Substitutions in a minibinder against a Chloroflexota transcriptional repressor

The target is a transcriptional repressor from Chloroflexota, or possibly one domain of it.

Target sequence: MSEPSTMQRAAAALQTHGYRITPQRTMILEAVFETDAHITADGLFEQVKKRYPHISFSTVYRTLELLRDSGIVTQTDLGGGRWQYHPVDKAHHHHLICQGCGTVVTAPEVLLSGVQRELSETYGFDALMTHYAIFGRCRNCR

Starting binder: SYLAQNERLAELLEERAGGNEVYLNLIEEAQDSVDFLRKHPISEEARRREAEAVFGTVRVLLDAAGISADEILADARAA

Computed backbone of the complex, before any changes:
């Protein structure tokens, strides 16, 4: 038996909260999982509006809240009432980018686990360290 | 007010629903908008855009189902 896709899990979460899976909500779910790791409600709204001009902001916002409450996205307060969202199951790795030659190396998420732990334990700060671009110089350009 | 228009729209859709899936979906949209407009202090222009998006959704989905939206939307706009 195959595992349910992230889309299938998201749709199930909406239905669990009593929401119907409408074309608008399907488009919102698709946009959430097509985008990069971080998105605001405004950014998602503008992205969905390209496909469905009648999309309301309230529908986008409510869908993001349900995904957050269901553990499918995480939410970070950017201050001033603006929220940033990040899909939990999005690819979890870092990119090491050489400024000398432009080579990109994929590094495992665990590379920064010690940093993440220190931020939590020493500073009380739960860092979102799932997908970083780390700039430097590779062994050939250093 | 745009909140009053969306509240009236939700009422009109509820009165006509009778278990019809198109109406049930539209009720959810209108109610989400009412909740949003009550909770968030946004500009009058943003409130207008939100209400018009919901009215547009109602027209599109009712038209696709072969149901006239004219009476419902006119009644709701008068609120």
């Amino acid at each position: 038996m195959s595992e349910p896709s992230t889309m299938q899990r998201a749709a199930a979460a909406l239905q669990t909260h009593g929401y119907r899976i409408t074309p608008q909500r399907t488009m919102i779910l698709e946009a959430v999982f097509e985008t990069d790791a971080h998105i605001t409600a405004d950014g998602l709204f503008e992205q969905v509006k390209k496909r469905y001009p009648h999309i309301s902001f309230s529908t986008v916002y409510r869908t993001l809240e349900l995904l957050r409450d269901s553990g499918i996205v995480t939410q970070t307060d950017l201050g001033g009432g603006r929220w940033q969202y990040h899909p939990v199951d999005k690819a979890h790795h870092h990119h090491l980018i050489c400024q000398g030659c432009g080579t990109v190396v994929t590094a495992p998420e665990v590379l920064l686990s010690g940093v993440q732990r220190e931020l939590s334990e020493t500073y009380g700060f739960d860092a979102l360290m799932t997908h970083y671009a780390i700039f430097g110089r590779c062994r050939n350009c250093r | 007010s745009y909140l009053a228009q969306n509240e009236r729209l939700a009422e009109l859709l509820e009165e006509r629903a009778g278990g019809n899936e198109v109406y049930l979906n539209l009720i959810e949209e209108a109610q989400d908008s009412v909740d949003f407009l009550r909770k968030h202090p946004i500009s009058e222009e943003a409130r207008r855009r939100e209400a018009e998006a919901v009215f547009g959704t109602v027209r599109v989905l009712l038209d696709a189902a072969g149901i006239s939206a004219d009476e419902i939307l006119a009644d709701a706009r008068a609120a």

All structures and binding effects here are computed predictions, not measurements.

Problem. Each mutant is built on and compared with the reference, the best design so far. Binder Glu50, in helix 3, hydrogen-bonds to target Ser58 and the backbone of Phe57 and Ser58. Is Glu50Ser predicted to bind more strongly or more weakly?

Solution. Far more weakly, with no reliable bound arrangement. Serine is probably too short to reach these groups, and lacks a carboxylate to accept their hydrogen bonds.

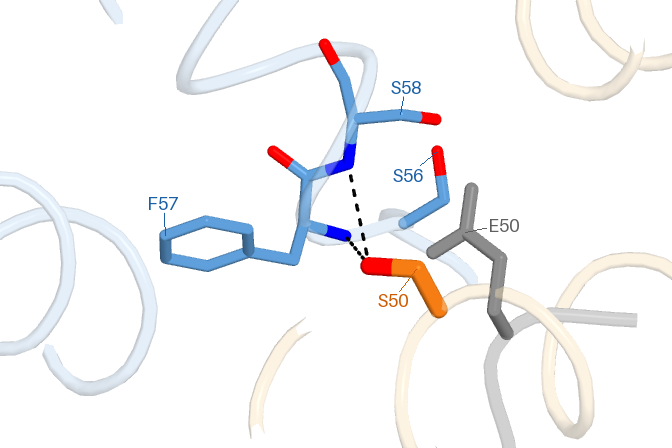
Glu50Ser beside target Ser56, Phe57 and Ser58, with the old side chain gray, the new one orange and target residues blue. The close-ups each come from a single predicted structure, whose polar contacts are dashed; some don't hold up in repeat predictions, and the text doesn't count them.

Problem. Binder Glu21, in helix 2, forms a salt bridge with target Arg20. Does Glu21Asp impair predicted binding?

Solution. No, it stays about the same. The shorter acid still pairs with Arg20, although binder Glu28 stops doing so. The reference keeps Glu21.

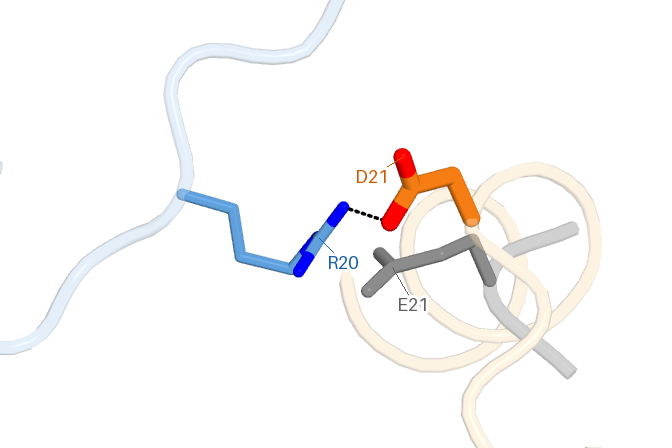
Glu21Asp with target Arg20.

Problem. Binder Leu61, in helix 3, grazes target Gln24. Is Leu61Glu worth pursuing for binding?

Solution. Yes, it is predicted to bind better and becomes the reference. Glutamate hydrogen-bonds to target Gln24 and Tyr52, polar partners that probably suit it better than leucine. Contacts also shift around binder Glu28 and Glu29.

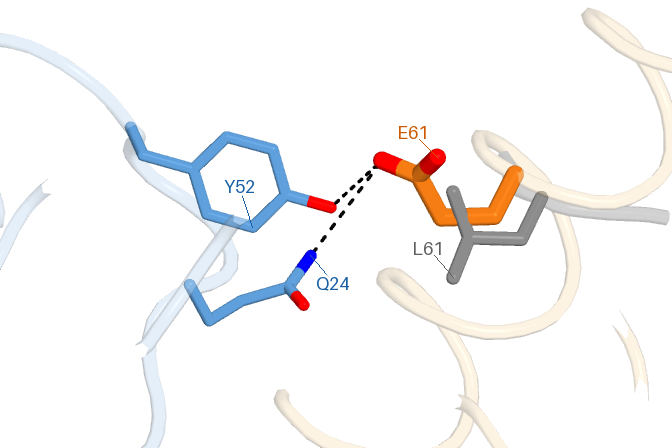
Leu61Glu with target Gln24 and Tyr52.

Problem. Binder Asp32, in helix 2, forms a salt bridge with target Arg25 and rests against Arg62. Say we engineer Asp32Glu. Gain, loss or no real change?

Solution. A large predicted loss, leaving no trustworthy model of the complex. Charge is conserved, so the extra length may fit poorly among these particular neighbours. The substitution is dropped.

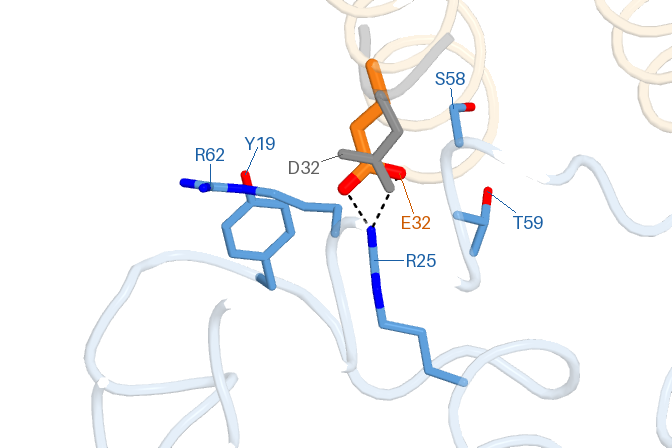
Asp32Glu among target Tyr19, Arg25, Ser58, Thr59 and Arg62.

Problem. In helix 2, binder Glu29 hydrogen-bonds to target Thr22 and Thr59 and touches Gln24, while binder Phe36 lies against target Phe57, Ser58 and Tyr61. Estimate whether Glu29Thr with Phe36Tyr improves, impairs or maintains binding.

Solution. Predicted binding improves greatly, and both enter the reference. Thr29 only brushes target Ser58 and Thr59, Tyr36 keeps the ring's partners, and the backbone of binder Ser33 gains a hydrogen bond to target Ser58. A smaller residue 29 may let the helix settle better, but this mutant cannot separate the two substitutions.

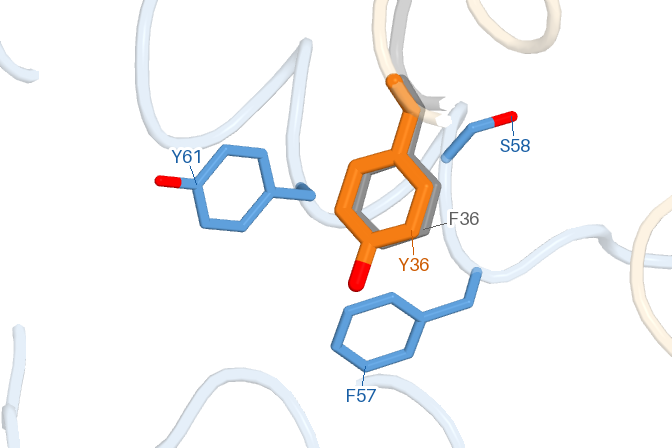
Phe36Tyr with target Phe57, Ser58 and Tyr61.

Problem. Binder Thr29 lightly touches target Ser58 and Thr59, and binder Glu61 now hydrogen-bonds to target Tyr52. Does Thr29Ser with Glu61Ser give a stronger binder or a weaker one?

Solution. A weaker one, by prediction. Ser29 makes only faint contacts, Ser61 loses the hydrogen bond, and binder Thr57 slips off target Tyr52. Loosening around Tyr52 is a plausible cause, though either substitution could contribute.

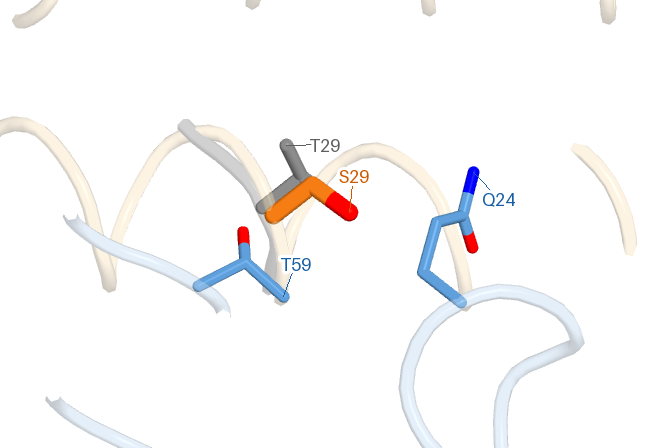
Thr29Ser with target Gln24 and Thr59.

Problem. Binder Leu24, in helix 2, leans on target Arg20, and binder Asp32 meets target Arg25 and Arg62. Does Leu24Ser with Asp32Leu impair binding?

Solution. Yes, severely in the prediction. Ser24 hardly reaches Arg20, and binder Asn25 and Glu28 lose their hydrogen bonds to it. Leu32 touches target Tyr19 and Arg62 but cannot form a salt bridge. Weakening both sites together probably explains the drop.

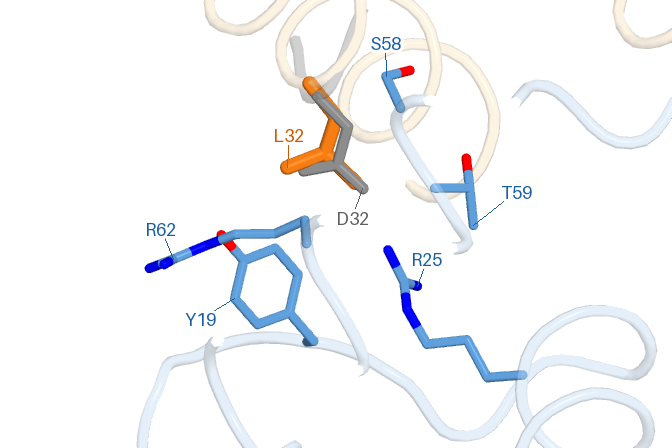
Asp32Leu among target Tyr19, Arg25, Ser58, Thr59 and Arg62.

Problem. Binder Glu28, in helix 2, lies along target Arg20, hydrogen-bonds to its backbone and pairs with Arg25. Is Glu28Asp worth pursuing for binding?

Solution. No, it is predicted to bind worse. Aspartate forms salt bridges with both arginines but gives up the packing and backbone bond, suggesting that charge pairing alone is not enough here.

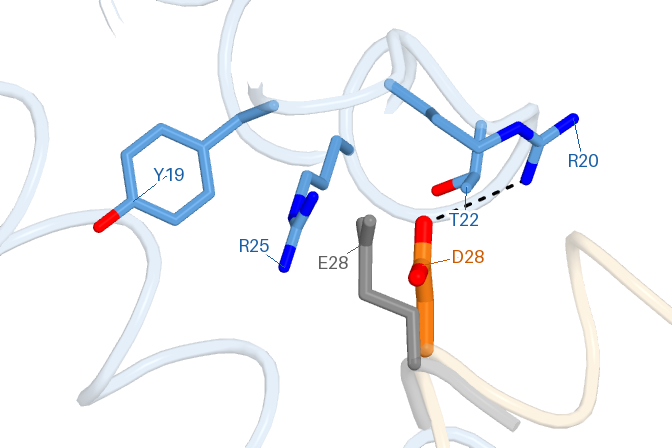
Glu28Asp with target Tyr19, Arg20, Thr22 and Arg25.

Problem. Binder Ser33, in helix 2, hydrogen-bonds through its backbone to target Ser58. Suppose we introduce Ser33Lys. Gain, loss or no real change?

Solution. A large predicted loss, with no dependable placement on the target. Lysine probably crowds a close approach, and brings positive charge to an arginine-rich surface.

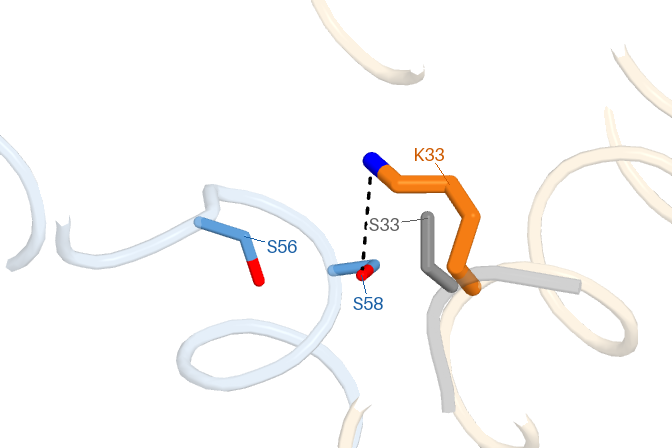
Ser33Lys with target Ser56 and Ser58.

Problem. Binder Glu28 still engages target Arg20 and Arg25. Estimate whether Glu28Leu improves, impairs or maintains binding.

Solution. It likely maintains binding, and the reference stands. Leucine settles against target Gly18 and Tyr19. Binder Leu24 and Asn25 lose contacts with target Arg20, and binder Asp32 its salt bridge. New hydrogen bonds may compensate, from binder Thr29 to target Arg25 and from Asp32 to target Tyr19.

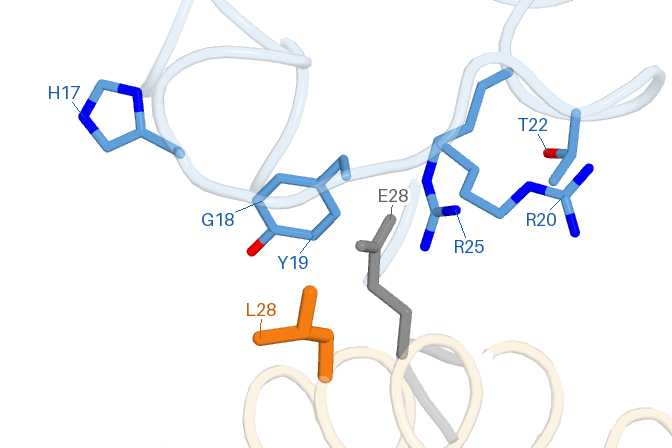
Glu28Leu with target His17, Gly18, Tyr19, Arg20, Thr22 and Arg25.

Problem. Binder Asp32 contacts target Arg25 and Arg62 as before, but the reference now carries Thr29 and Tyr36. Is Asp32Glu stronger or weaker in this setting?

Solution. Neither; predicted binding is about equal, so Asp32 stays. Glutamate keeps both contacts and hydrogen-bonds to target Thr59, while binder Ser33 loses its backbone bond. Perhaps the smaller residue 29, one turn away, makes room that was missing earlier.

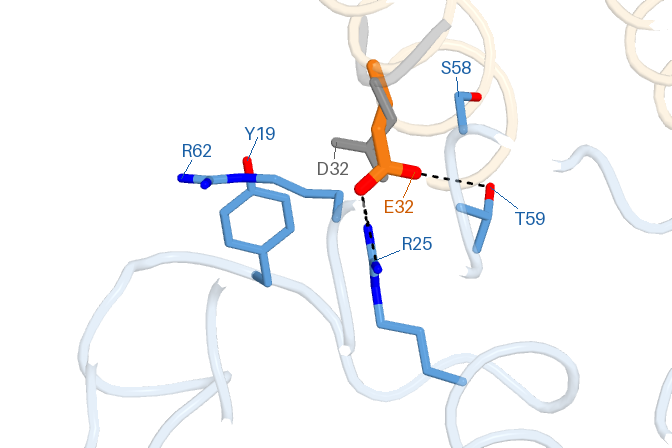
Asp32Glu with target Tyr19, Arg25, Ser58, Thr59 and Arg62.

Problem. Binder Asn25, in helix 2, hydrogen-bonds to target Arg20 and touches Thr22. Does Asn25Asp impair binding?

Solution. No, predicted binding is left intact. The similarly sized aspartate keeps the Thr22 contact and trades the hydrogen bond for a salt bridge, apparently an even exchange. The reference retains Asn25.

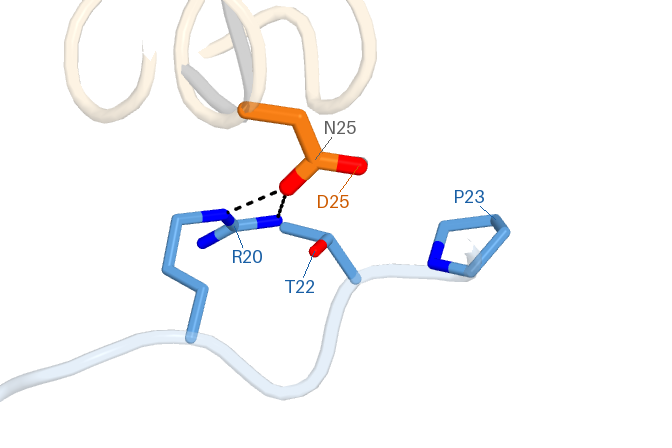
Asn25Asp with target Arg20, Thr22 and Pro23.

Problem. Binder Glu28 engages target Arg20 and Arg25, and binder Val54, in helix 3, skims target Ser56. Is Glu28Asp with Val54Thr worth pursuing?

Solution. No, it is predicted to bind far worse. Asp28 keeps only packing against Arg20, Thr54 still skims Ser56, and binder Lys39 comes near the like-charged target Arg62. Glu28Asp was unfavorable alone, so Val54Thr seems to add a cost that its own contacts do not explain.

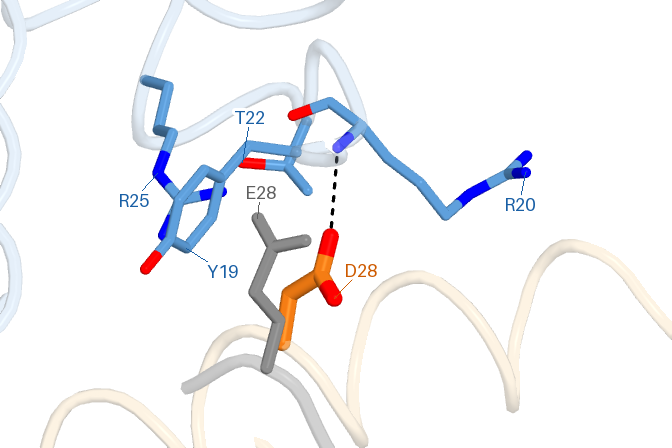
Glu28Asp beside target Tyr19, Arg20, Thr22 and Arg25.

Problem. Say we engineer Glu28Val, replacing the binder glutamate that lies along target Arg20 and pairs with Arg25. Gain, loss or no real change?

Solution. A predicted gain, and this becomes the reference. Valine nestles against target Arg20 and Thr22, and binder Asn25 now reaches target Pro23. Compact nonpolar packing seems to suit this spot, since aspartate is small but charged, and the longer leucine displaces neighbouring contacts.

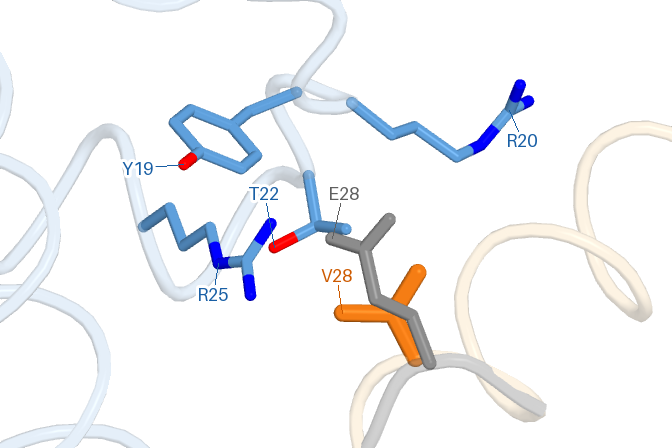
Glu28Val with target Tyr19, Arg20, Thr22 and Arg25.

Problem. Binder Asn25 contacts target Arg20, Thr22 and Pro23. Binder Thr57, in helix 3, touches target Tyr52 and hydrogen-bonds to the His54 backbone. Estimate the effect of Asn25Glu with Thr57Ile.

Solution. It likely impairs binding. Glu25 pairs with target Arg20 and Arg25, but binder Leu24 and Val28 lose their packing on Arg20. Ile57 lies against target His54, Ile55 and Ser56, with no hydroxyl for the hydrogen bond. Either loss could be responsible.

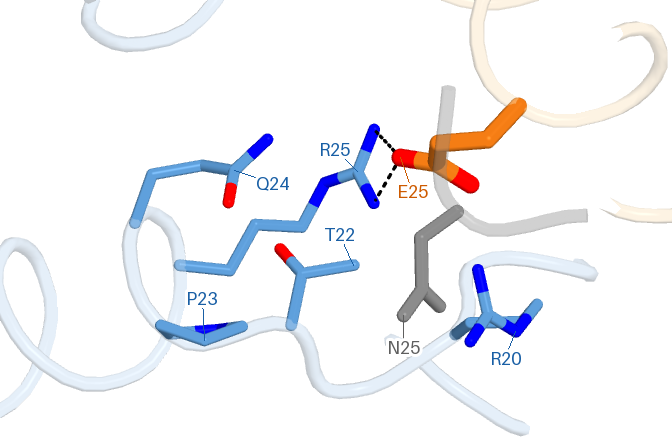
Asn25Glu with target Arg20, Thr22, Pro23, Gln24 and Arg25.

Problem. Binder Val54 skims target Ser56, and binder Thr57 holds target Tyr52 and His54. Does Val54Tyr with Thr57Tyr make a stronger binder or a weaker one?

Solution. A much weaker one is predicted. Tyr54 finds no lasting partner, and Tyr57 lies against target Gln24 and Tyr52 without the His54 bond. Binder Ser33 loses its bond to target Ser58, and binder Asp35 nears the like-charged target Glu65. Two bulky rings probably push the binder out of position.

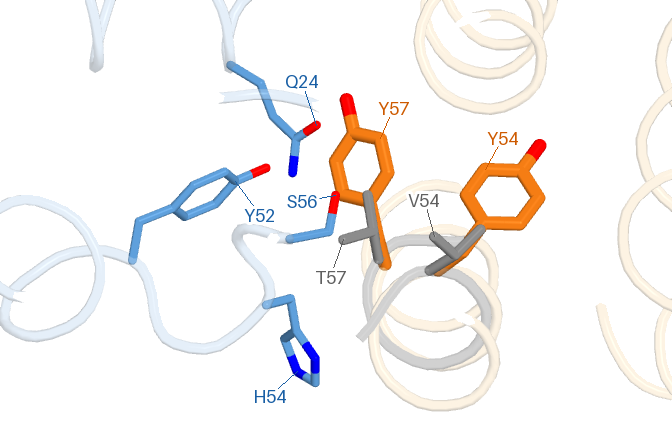
Thr57Tyr and Val54Tyr with target Gln24, Tyr52, His54 and Ser56.

Problem. Binder Tyr36 rests against target Phe57, Ser58 and Tyr61. Does Tyr36Phe impair binding?

Solution. No, predicted binding is essentially unchanged, and Tyr36 stays. Phenylalanine keeps the same partners, so the hydroxyl appears dispensable. This suggests that Glu29Thr drove the earlier joint gain, although the background now includes Val28.

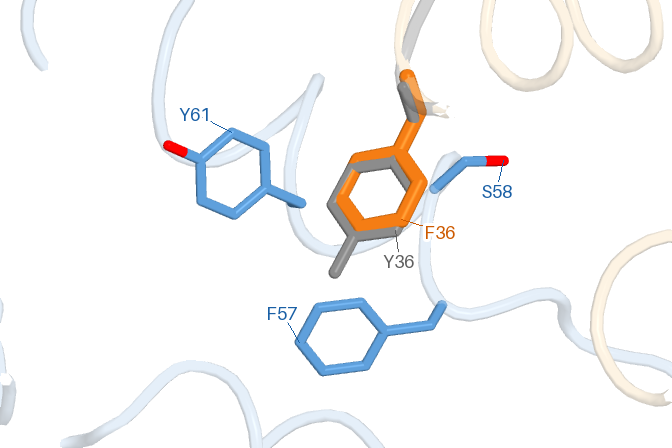
Tyr36Phe with target Phe57, Ser58 and Tyr61.

The best design carries Glu28Val, Glu29Thr, Phe36Tyr and Leu61Glu. Its interface is modelled with confidence, and it is predicted to bind far better than the starting binder.

Final binder: SYLAQNERLAELLEERAGGNEVYLNLIVTAQDSVDYLRKHPISEEARRREAEAVFGTVRVELDAAGISADEILADARAA

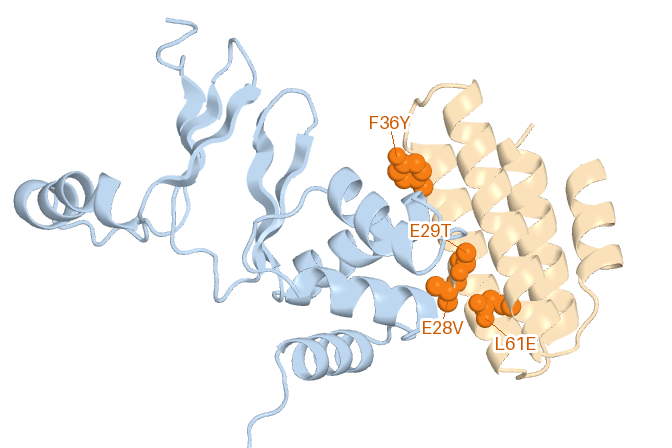
The final complex, with the target pale blue, the binder pale orange and side chains that differ from the start as orange spheres.

On binder helix 3, the predictions favor polar groups that reach their partners: Glu50 for target Phe57 and Ser58, Thr57 for the target His54 backbone, and Glu61 for target Gln24 and Tyr52.

On binder helix 2, they favor Leu24 and a compact Val28 against target Arg20, with an acid at 21 and asparagine or aspartate at 25. They also favor threonine at 29, an acid at 32 facing target Arg25 and Arg62, a small residue at 33, and either phenylalanine or tyrosine at 36 against target Phe57 and Tyr61.

They disfavor serine at binder position 50, lysine at 33, aspartate at 28 and paired tyrosines at 54 and 57, while glutamate at 32 is tolerated only in some settings. Despite this target's arginines, extra salt bridges bring no predicted gain in these mutants, and close fit appears to matter more.